The target is the large ribosomal subunit protein uL29 from Myxococcota, or possibly one domain of it. It is largely helical, and the binder is a nanobody. Every gain, loss or tie reported here is a computational estimate, and the structures are modelled too; nothing has been measured.

Target sequence: MKPEDIRGNTVEELAVLEGDLRRRLWKARFDNHTNQLDDTSTIQKLRRDLARVKTILTERRVEAANKE
Starting nanobody: QVQLQESGGGLVQAGGSLTLSCAVSGLTDSPYSMGWFRQAPGKEREFVAAINWLLDKTYYTDSVKGRFTISRDNAKNTVFLQMNSLKPEDTAVYYCAAATVALFRNVGKAEKYDYWGQGTQVTVSS

Here is the predicted structure of the unmutated complex.
């Protein structure tokens, strides 16, 4: 997921996406611990996507605080 | 290996209806978004409709609003396109596409979709 695609979304949409990425990451880690994860690169991809979403959400919060 | 399979195309008279379906297999988790594109002879591929899995939010190009409805099967990775009040200008090859990232914007940009079906012909006679 590219950063410019993430930045085009509202805070509410990004929050929903963050929640789902956390769920998928938890499931991938669980499946890996139980030898049920077929593609171990899944965890790193999800971590990267989640980190990008969190960074952009933080930027939005800083921008909102500066505009009061 | 990820595969998309369209079905439901065919020949219909103007004013008629068709339902297209698209099933996705081979994904390790559900897709985030799926969409329909179409290509008429001599024209570029154009966006028709898309659905976002996370919000159950639907998107349509203006020329099909009120006539076409996109939906999904909650139990399977399957999307449907109900096409009503068909016109000859709807004649095209219809392609199903799936994205492995959530598309809340830019849903009409074909390059945002990672997987594509082979297409199904829809022909609307006058």
């Amino acid at each position: 997921m590219k950063p410019e695609d993430i930045r085009g979304n509202t805070v509410e949409e990004l929050a929903v996406l963050e929640g789902d990425l956390r769920r998928r990451l938890w499931k991938a880690r669980f499946d890996n611990h139980t030898n049920q994860l077929d593609d171990t690169s899944t965890i790193q991809k999800l971590r990267r996507d989640l980190a990008r979403v969190k960074t952009i959400l933080t930027e939005r919060r800083v921008e909102a605080a500066n505009k009061e | 290996q990820v595969q998309l399979q369209e079905s439901g195309g065919g020949l219909v008279q103007a004013g008629g209806s068709l339902t297209l379906s698209c099933a996705v297999s081979g994904l390790t988790d559900s897709p985030y978004s799926m969409g329909w594109f179409r290509q008429a002879p001599g024209k570029e591929r154009e966006f028709v409709a898309a659905i976002n899995w996370l919000l159950d939010k639907t998107y349509y190009t203006d020329s099909v609003k009120g006539r076409f409805t996109i939906s999904r099967d909650n139990a399977k990775n399957t999307v449907f396109l109900q096409m009503n009040s068909l016109k000859p200008e709807d004649t095209a090859v219809y392609y199903c596409a799936a994205a492995t990232v959530a598309l809340f914007r830019n849903v009409g940009k074909a390059e945002k979709y990672d997987y594509w079906g082979q297409g199904t012909q829809v022909t609307v006679s006058s």

Residues are numbered sequentially along each chain, not by an antibody scheme.

In the modelled starting complex, all three CDRs of the nanobody face the target's helices. In CDR1, Asp29 forms a salt bridge with target Arg24, the backbone of Ser30 hydrogen-bonds to the same arginine, and Tyr32 both packs against it and hydrogen-bonds to it. In CDR2, Leu54 lies against target Leu17 and Asp20, and Leu55 against Val16. In CDR3, Val101 touches target Met1, Phe104 packs against Asn9, Glu13 and Leu17, and two basic residues pair with acidic ones: Arg105 with Glu13, Lys112 with Asp5. This design is the first parent, the one each mutant is built from and compared with until another replaces it.

## Mutant 1: Phe104Val

This single swap in CDR3 underperforms the parent in silico. Phe104 of the binder packs its ring against target Asn9, Glu13 and Leu17. With valine there, the model no longer settles on a dependable placement, so no new contacts can be read. A likely reason is size: valine is much smaller than phenylalanine and has no ring to cover the same surface. The parent stays.

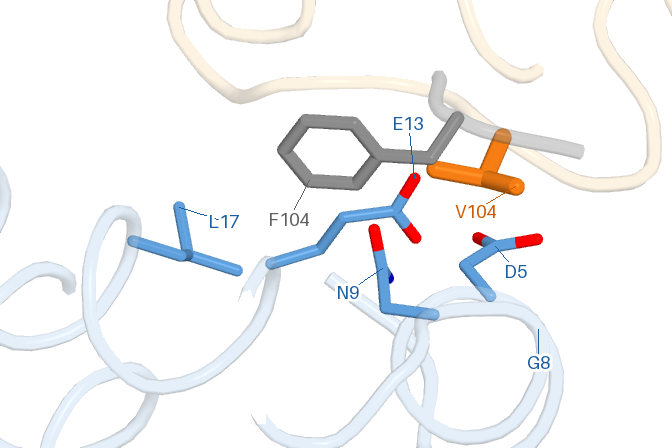
Phe104Val, with the old side chain in gray, the new one in orange and target residues, including Asn9, Glu13 and Leu17, in blue. The close-ups each come from a single predicted structure, whose polar contacts are dashed; a bond that most other predictions lack is treated as absent in the text.

## Mutant 2: Val101Pro + Asn106Gly + Lys112Tyr + Asp114Ser

All four swaps fall in CDR3, and together they rank worse than the parent. Val101 touches target Met1 and Lys112 holds a salt bridge with target Asp5, while Asn106 and Asp114 have no steady partner. The mutant's binding pose is not reliably predicted. Tyrosine cannot replace lysine's positive charge opposite Asp5, which may contribute, but the four swaps cannot be separated. The parent is unchanged.

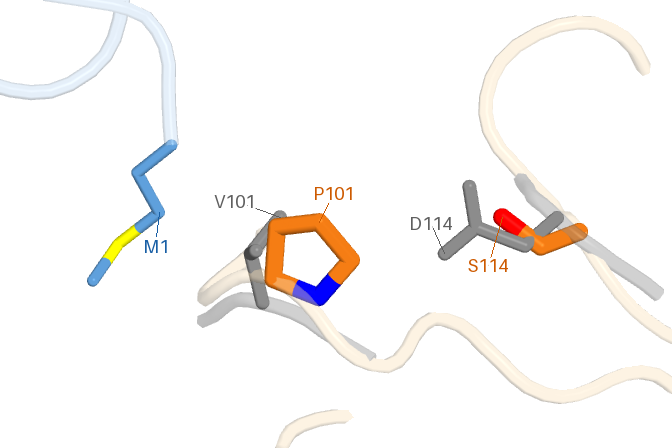
Val101Pro and Asp114Ser, with target Met1.

## Mutant 3: Phe104Arg

Back at position 104, arginine scores below the parent. The phenylalanine it replaces sits against target Asn9, Glu13 and Leu17. Arginine could in principle pair with Glu13, yet the model gives no trustworthy pose that shows it doing so. One plausible reason is that a charged chain is a poor substitute for a nonpolar ring beside Leu17. The parent carries on.

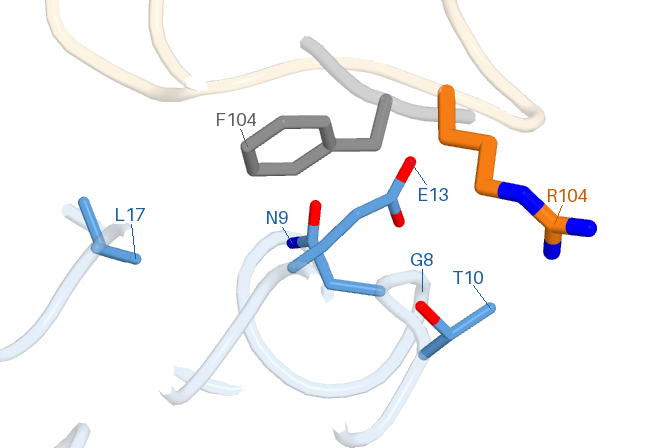
Phe104Arg, with target residues including Asn9, Glu13 and Leu17.

## Mutant 4: Phe104Ile

Isoleucine at 104 is predicted to impair binding. It is nonpolar, like the phenylalanine that covers target Asn9, Glu13 and Leu17, but the predicted complex again loses its definition. Since greasiness is retained, the missing piece may be the breadth of the flat ring. The parent keeps its place.

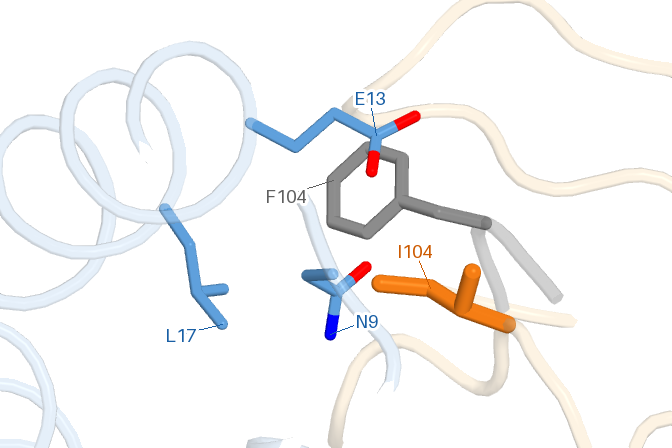
Phe104Ile, with target Asn9, Glu13 and Leu17.

## Mutant 5: Phe104Tyr

Tyrosine in the same place is also predicted to bind worse than the parent. This is the closest replacement yet: it keeps the ring that lies on target Asn9, Glu13 and Leu17 and adds a hydroxyl. The placement is still uncertain, so the contacts don't explain the result. The added polar group may be unwelcome in a spot fitted to phenylalanine, but that is only a guess. The parent remains.

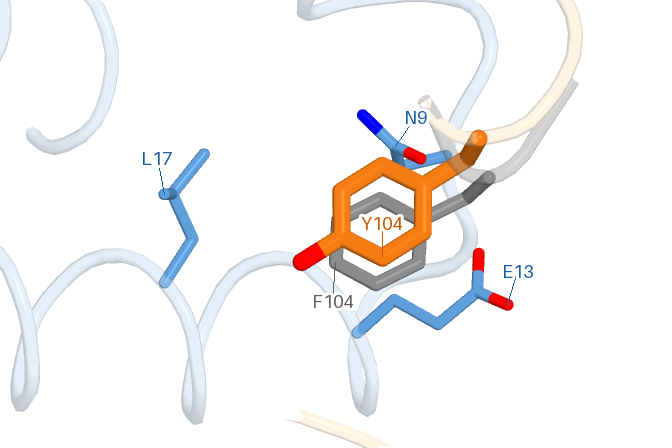
Phe104Tyr, with target Asn9, Glu13 and Leu17.

## Mutant 6: Tyr32Arg + Leu54Phe + Phe104Tyr + Arg105Gln

This mutant, with swaps in all three CDRs, ranks worse than the parent. In the parent, Tyr32 packs and hydrogen-bonds with target Arg24, Leu54 covers Leu17 and Asp20, Phe104 covers Asn9, Glu13 and Leu17, and Arg105 pairs with Glu13. None of the replacements has a contact that can be trusted. Arg32 would bring a positive charge towards the target's own Arg24, a probable source of repulsion, though the blame can't be assigned. The parent holds.

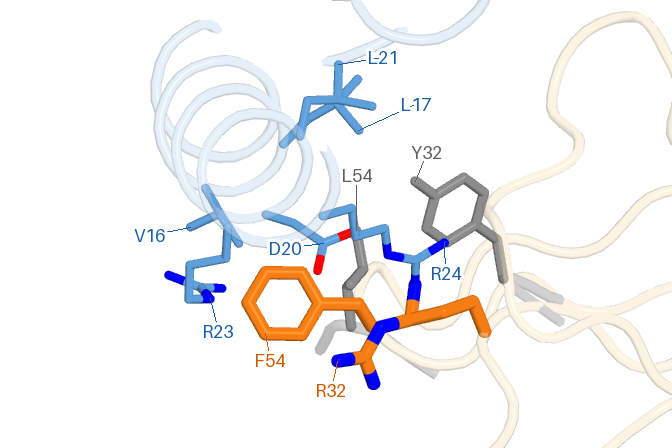
Tyr32Arg and Leu54Phe, with target residues including Leu17, Asp20 and Arg24.

## Mutant 7: Asp29Glu + Leu54Gly + Thr100Ala

The three swaps together underperform in silico. Asp29 has a salt bridge with target Arg24, Leu54 packs on Leu17 and Asp20, and Thr100 only grazes Lys45. Glutamate preserves the negative charge at 29, but glycine has no side chain to cover what Leu54 covered, which may matter more. With no well-defined pose, that stays an inference. The parent is kept.

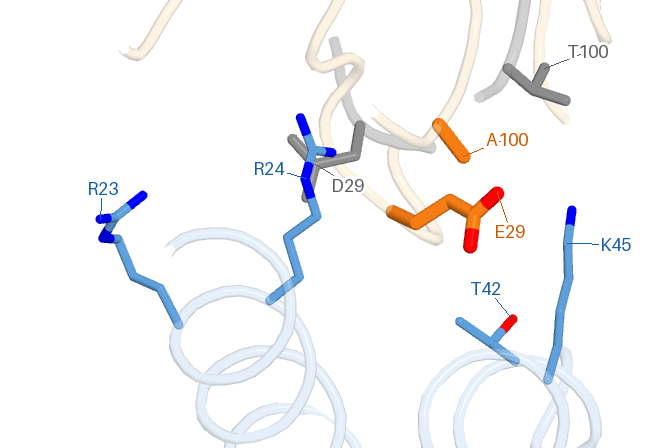
Asp29Glu and Thr100Ala, with target Arg23, Arg24, Thr42 and Lys45.

## Mutant 8: Ser30Asp + Tyr32Ala + Leu55Phe

This mutant scores about level with the parent, so it is not carried forward. The binder shifts on the target. Position 30 keeps its backbone hydrogen bond to target Arg24, Ala32 has only slight contact with that arginine, and Phe55 reaches Glu13 as well as Val16. Elsewhere, binder Thr28 gains hydrogen bonds to target Lys27 (through its backbone) and Asp31, and Asp29 moves from packing on Arg24 to packing on Lys27. Val101 loses Met1, and Phe104 loses Glu13. The new contacts may roughly offset the lost ones.

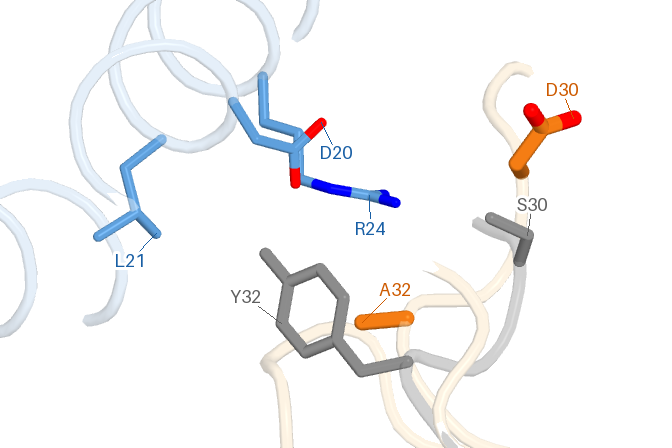
Tyr32Ala and Ser30Asp, with target Asp20, Leu21 and Arg24.

## Mutant 9: Leu54Met + Leu55Lys + Val101Trp + Phe104Tyr

This combination ranks below the parent. It alters four nonpolar contacts at once: Leu54 on target Leu17 and Asp20, Leu55 on Val16, Val101 on Met1, and Phe104 on Asn9, Glu13 and Leu17. The model finds no convincing arrangement for the result. Lys55 puts a charge where a greasy side chain met Val16, which may hurt, but the swaps are not isolated from one another. The parent does not change.

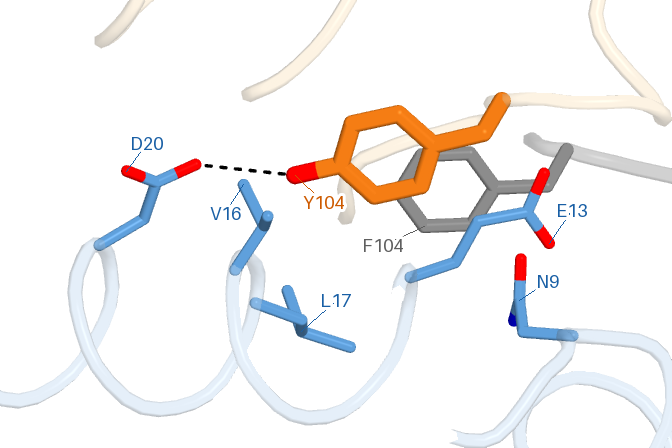
Phe104Tyr, with target Asn9, Glu13, Val16, Leu17 and Asp20.

## Mutant 10: Asp29Phe + Val101Ala + Phe104Trp

This mutant outperforms the parent in silico and becomes the new parent. Phe29 gives up the salt bridge with target Arg24 but spreads over Arg24, Lys27, Ala28, Thr42 and Leu46. Ala101 has only light contact with Met1 and Asp5, and Trp104 still packs on Asn9 and Glu13. Tyr32, unedited, now also packs on Met1 and Asp20. The broader nonpolar coverage by Phe29 is a reasonable explanation, but the three swaps arrive together and share any credit.

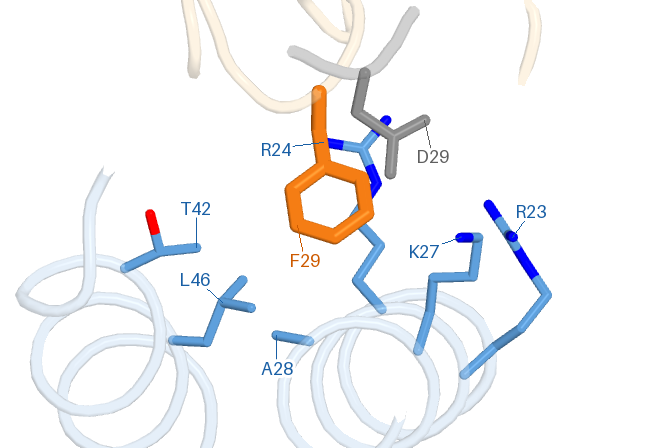
Asp29Phe, with target residues including Arg24, Lys27, Ala28, Thr42 and Leu46.

## Mutant 11: Tyr32Asp

This single swap ranks far worse than the parent. In the new parent, Tyr32 sits in a busy spot, packing on target Met1, Leu17, Asp20, Leu21 and Arg24 and hydrogen-bonding to Asp20 and Arg24. Aspartate leaves the model without a reliable pose. It lacks the ring and brings a negative charge near the target's Asp20, where like charges would probably repel. The parent stands.

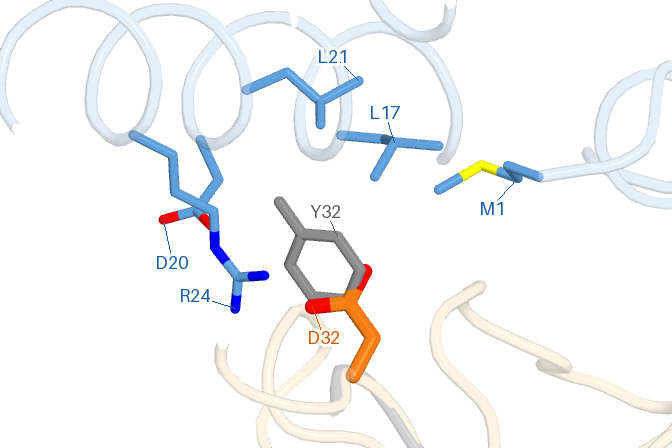
Tyr32Asp laid onto the earlier design's pose, with target Met1, Leu17, Asp20, Leu21 and Arg24.

## Mutant 12: Ser30Arg + Leu103Ala + Arg105Gly + Val107Ile

Together these swaps are predicted to improve binding by a large margin, and the mutant becomes the parent. Arg30 keeps the backbone hydrogen bond to target Arg24. Ala103 packs on Asp5, where Leu103 had no steady contact. Gly105 gives up a salt bridge with Glu13 and a side-chain hydrogen bond to the backbone of Gly8, while Ile107, like Val107, touches nothing steadily. Nearby, Ala102 gains packing on Leu17 and a backbone hydrogen bond to Asn9, and Leu55 reaches Glu13. Phe29 loses Ala28, and Leu54 loses Leu17. Smaller side chains at 103 and 105 may let CDR3 settle closer, though no swap is tested alone.

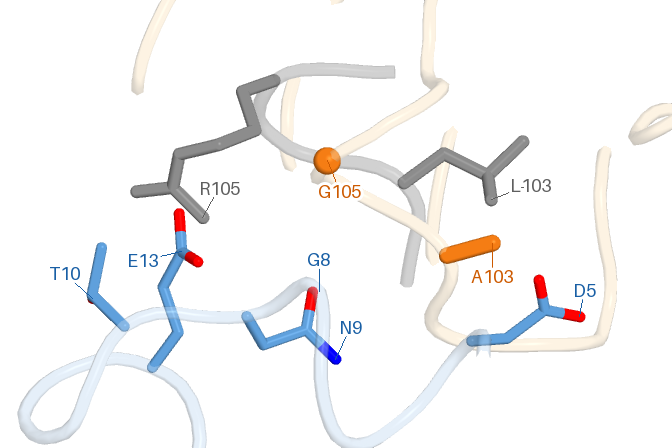
Arg105Gly and Leu103Ala, with target residues including Asp5, Gly8, Asn9 and Glu13.

## Mutant 13: Phe29Asp + Leu55Phe + Trp104Phe

This mutant scores far below the parent. Asp29 forms salt bridges with target Arg23 and Arg24 but loses Phe29's packing on Lys27 and Leu46. Phe55 keeps Glu13 and Val16 but not Glu12. Phe104 touches only Leu17, where Trp104 also packed on Asn9 and Glu13 and made a backbone hydrogen bond to Asn9. Ala102 loses its own backbone bond to Asn9, and Arg30 now lies near the like-charged Arg23. Leu54 regains Leu17, and Asn106 gains a hydrogen bond to Asp5. Lost aromatic coverage probably outweighs these gains, but the swaps' shares are unknown. The parent stays.

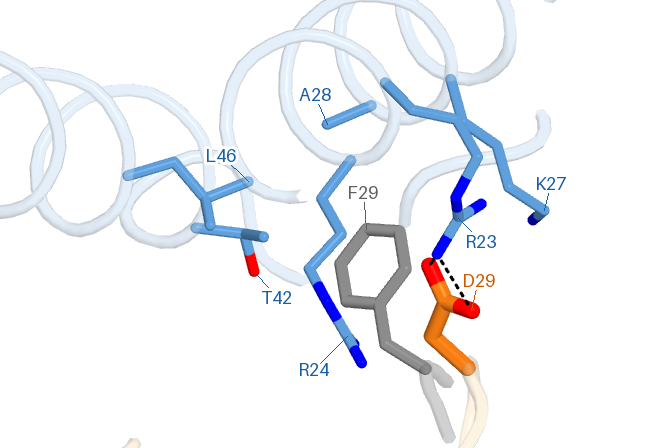
Phe29Asp, with target residues including Arg23, Arg24, Lys27 and Leu46.

## Mutant 14: Tyr32His + Asn52Gly + Leu54Ala + Lys112Leu

These four swaps together rank far worse than the parent. There, Tyr32 packs on target Leu17, Asp20 and Arg24 and hydrogen-bonds to the latter two, Leu54 packs on Val16 and Asp20, Lys112 pairs with Asp5, and Asn52 has marginal contact with Glu13. The mutant has no dependable pose. Leucine cannot supply the positive charge that faced Asp5, one likely loss among several. The parent is retained.

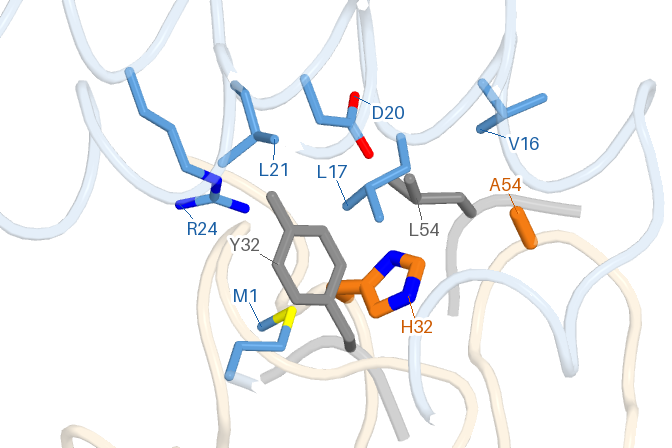
Tyr32His and Leu54Ala, with target residues including Val16, Leu17, Asp20 and Arg24.

## Mutant 15: Arg30Gly

Removing the side chain at position 30 gives a mutant predicted to bind better, and it becomes the parent. The one listed contact here, a backbone hydrogen bond to target Arg24, is present before and after, so the contacts alone don't explain the gain. Losing a positive charge close to a positively charged stretch of the target may help.

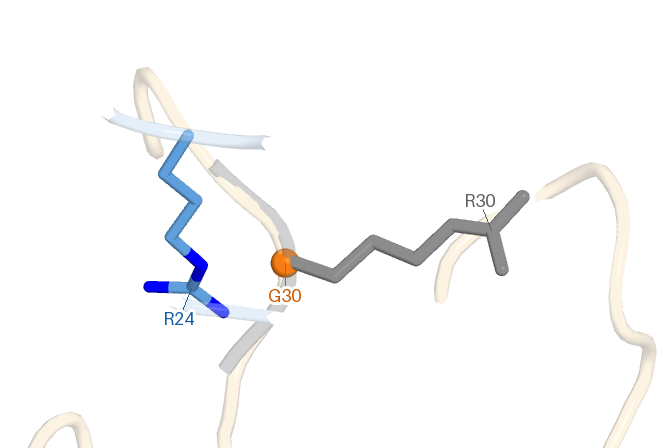
Arg30Gly, with target Arg24.

## Mutant 16: Tyr32Asn

Asparagine at 32 is predicted to impair binding severely. It keeps a hydrogen bond to target Arg24 but loses the one to Asp20 and all of tyrosine's packing on Met1, Leu17, Asp20 and Arg24. Gly30 also loses its backbone bond to Arg24, and Ala102 its packing on Met1; Tyr59 gains a hydrogen bond to Glu13. Asparagine is probably too small, and lacks the ring, to fill tyrosine's place. The parent remains.

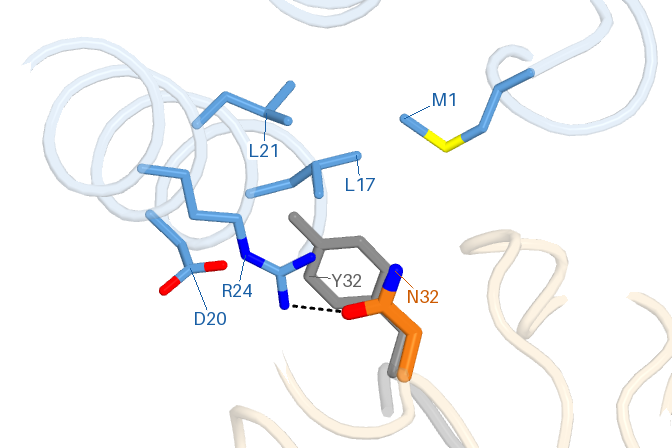
Tyr32Asn, with target Met1, Leu17, Asp20, Leu21 and Arg24.

## The final design

The best design is the parent left standing, the Arg30Gly mutant. Relative to the start it carries Asp29Phe + Ser30Gly + Val101Ala + Leu103Ala + Phe104Trp + Arg105Gly + Val107Ile, and it ranks far better in silico, with a confidently modelled interface.

Final nanobody: QVQLQESGGGLVQAGGSLTLSCAVSGLTFGPYSMGWFRQAPGKEREFVAAINWLLDKTYYTDSVKGRFTISRDNAKNTVFLQMNSLKPEDTAVYYCAAATAAAWGNIGKAEKYDYWGQGTQVTVSS

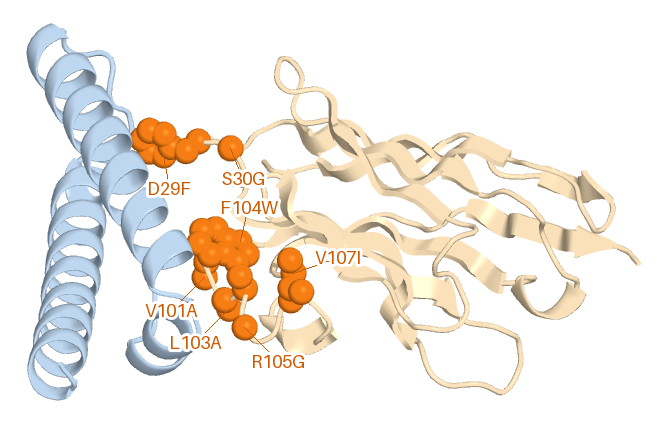
The whole final complex, with the target in pale blue, the binder in pale orange and the side chains that differ from the start as orange spheres.

## What this target wants from a binder

The predictions favor a nonpolar and aromatic core with a few well-placed polar contacts around it.

The clearest case is Tyr32, which packs on target Met1, Leu17, Asp20 and Arg24 and hydrogen-bonds to the last two. Aspartate and asparagine, each tried alone, rank far worse. Alanine appears only in a level-scoring mutant with a shifted pose, so the need may depend on the pose.

Position 104 wants a large aromatic. In the starting design, valine, isoleucine, arginine and even tyrosine each rank below phenylalanine. Tryptophan appears in the improved designs, though its own share is untested.

At position 29, phenylalanine over Arg24, Lys27 and Leu46 accompanies a gain, and returning to aspartate accompanies a large loss, both alongside other swaps. At position 30 the backbone does the work: glycine alone improves on arginine.

Leu54 and Leu55 are best left as leucine for now. No mutant that changes either one beats its parent, although all were combinations. Lys112, facing Asp5, deserves the same caution, and Lys57 adds a salt bridge with Glu13 in the final model. In CDR3, small residues at 101, 103 and 105 fit the better designs, and the salt bridge from Arg105 to Glu13 proves dispensable in that setting.

What to avoid, on these predictions, is shrinking or charging position 32, replacing the aromatic at 104 with a smaller or charged residue, and counting on a new salt bridge to repay lost packing.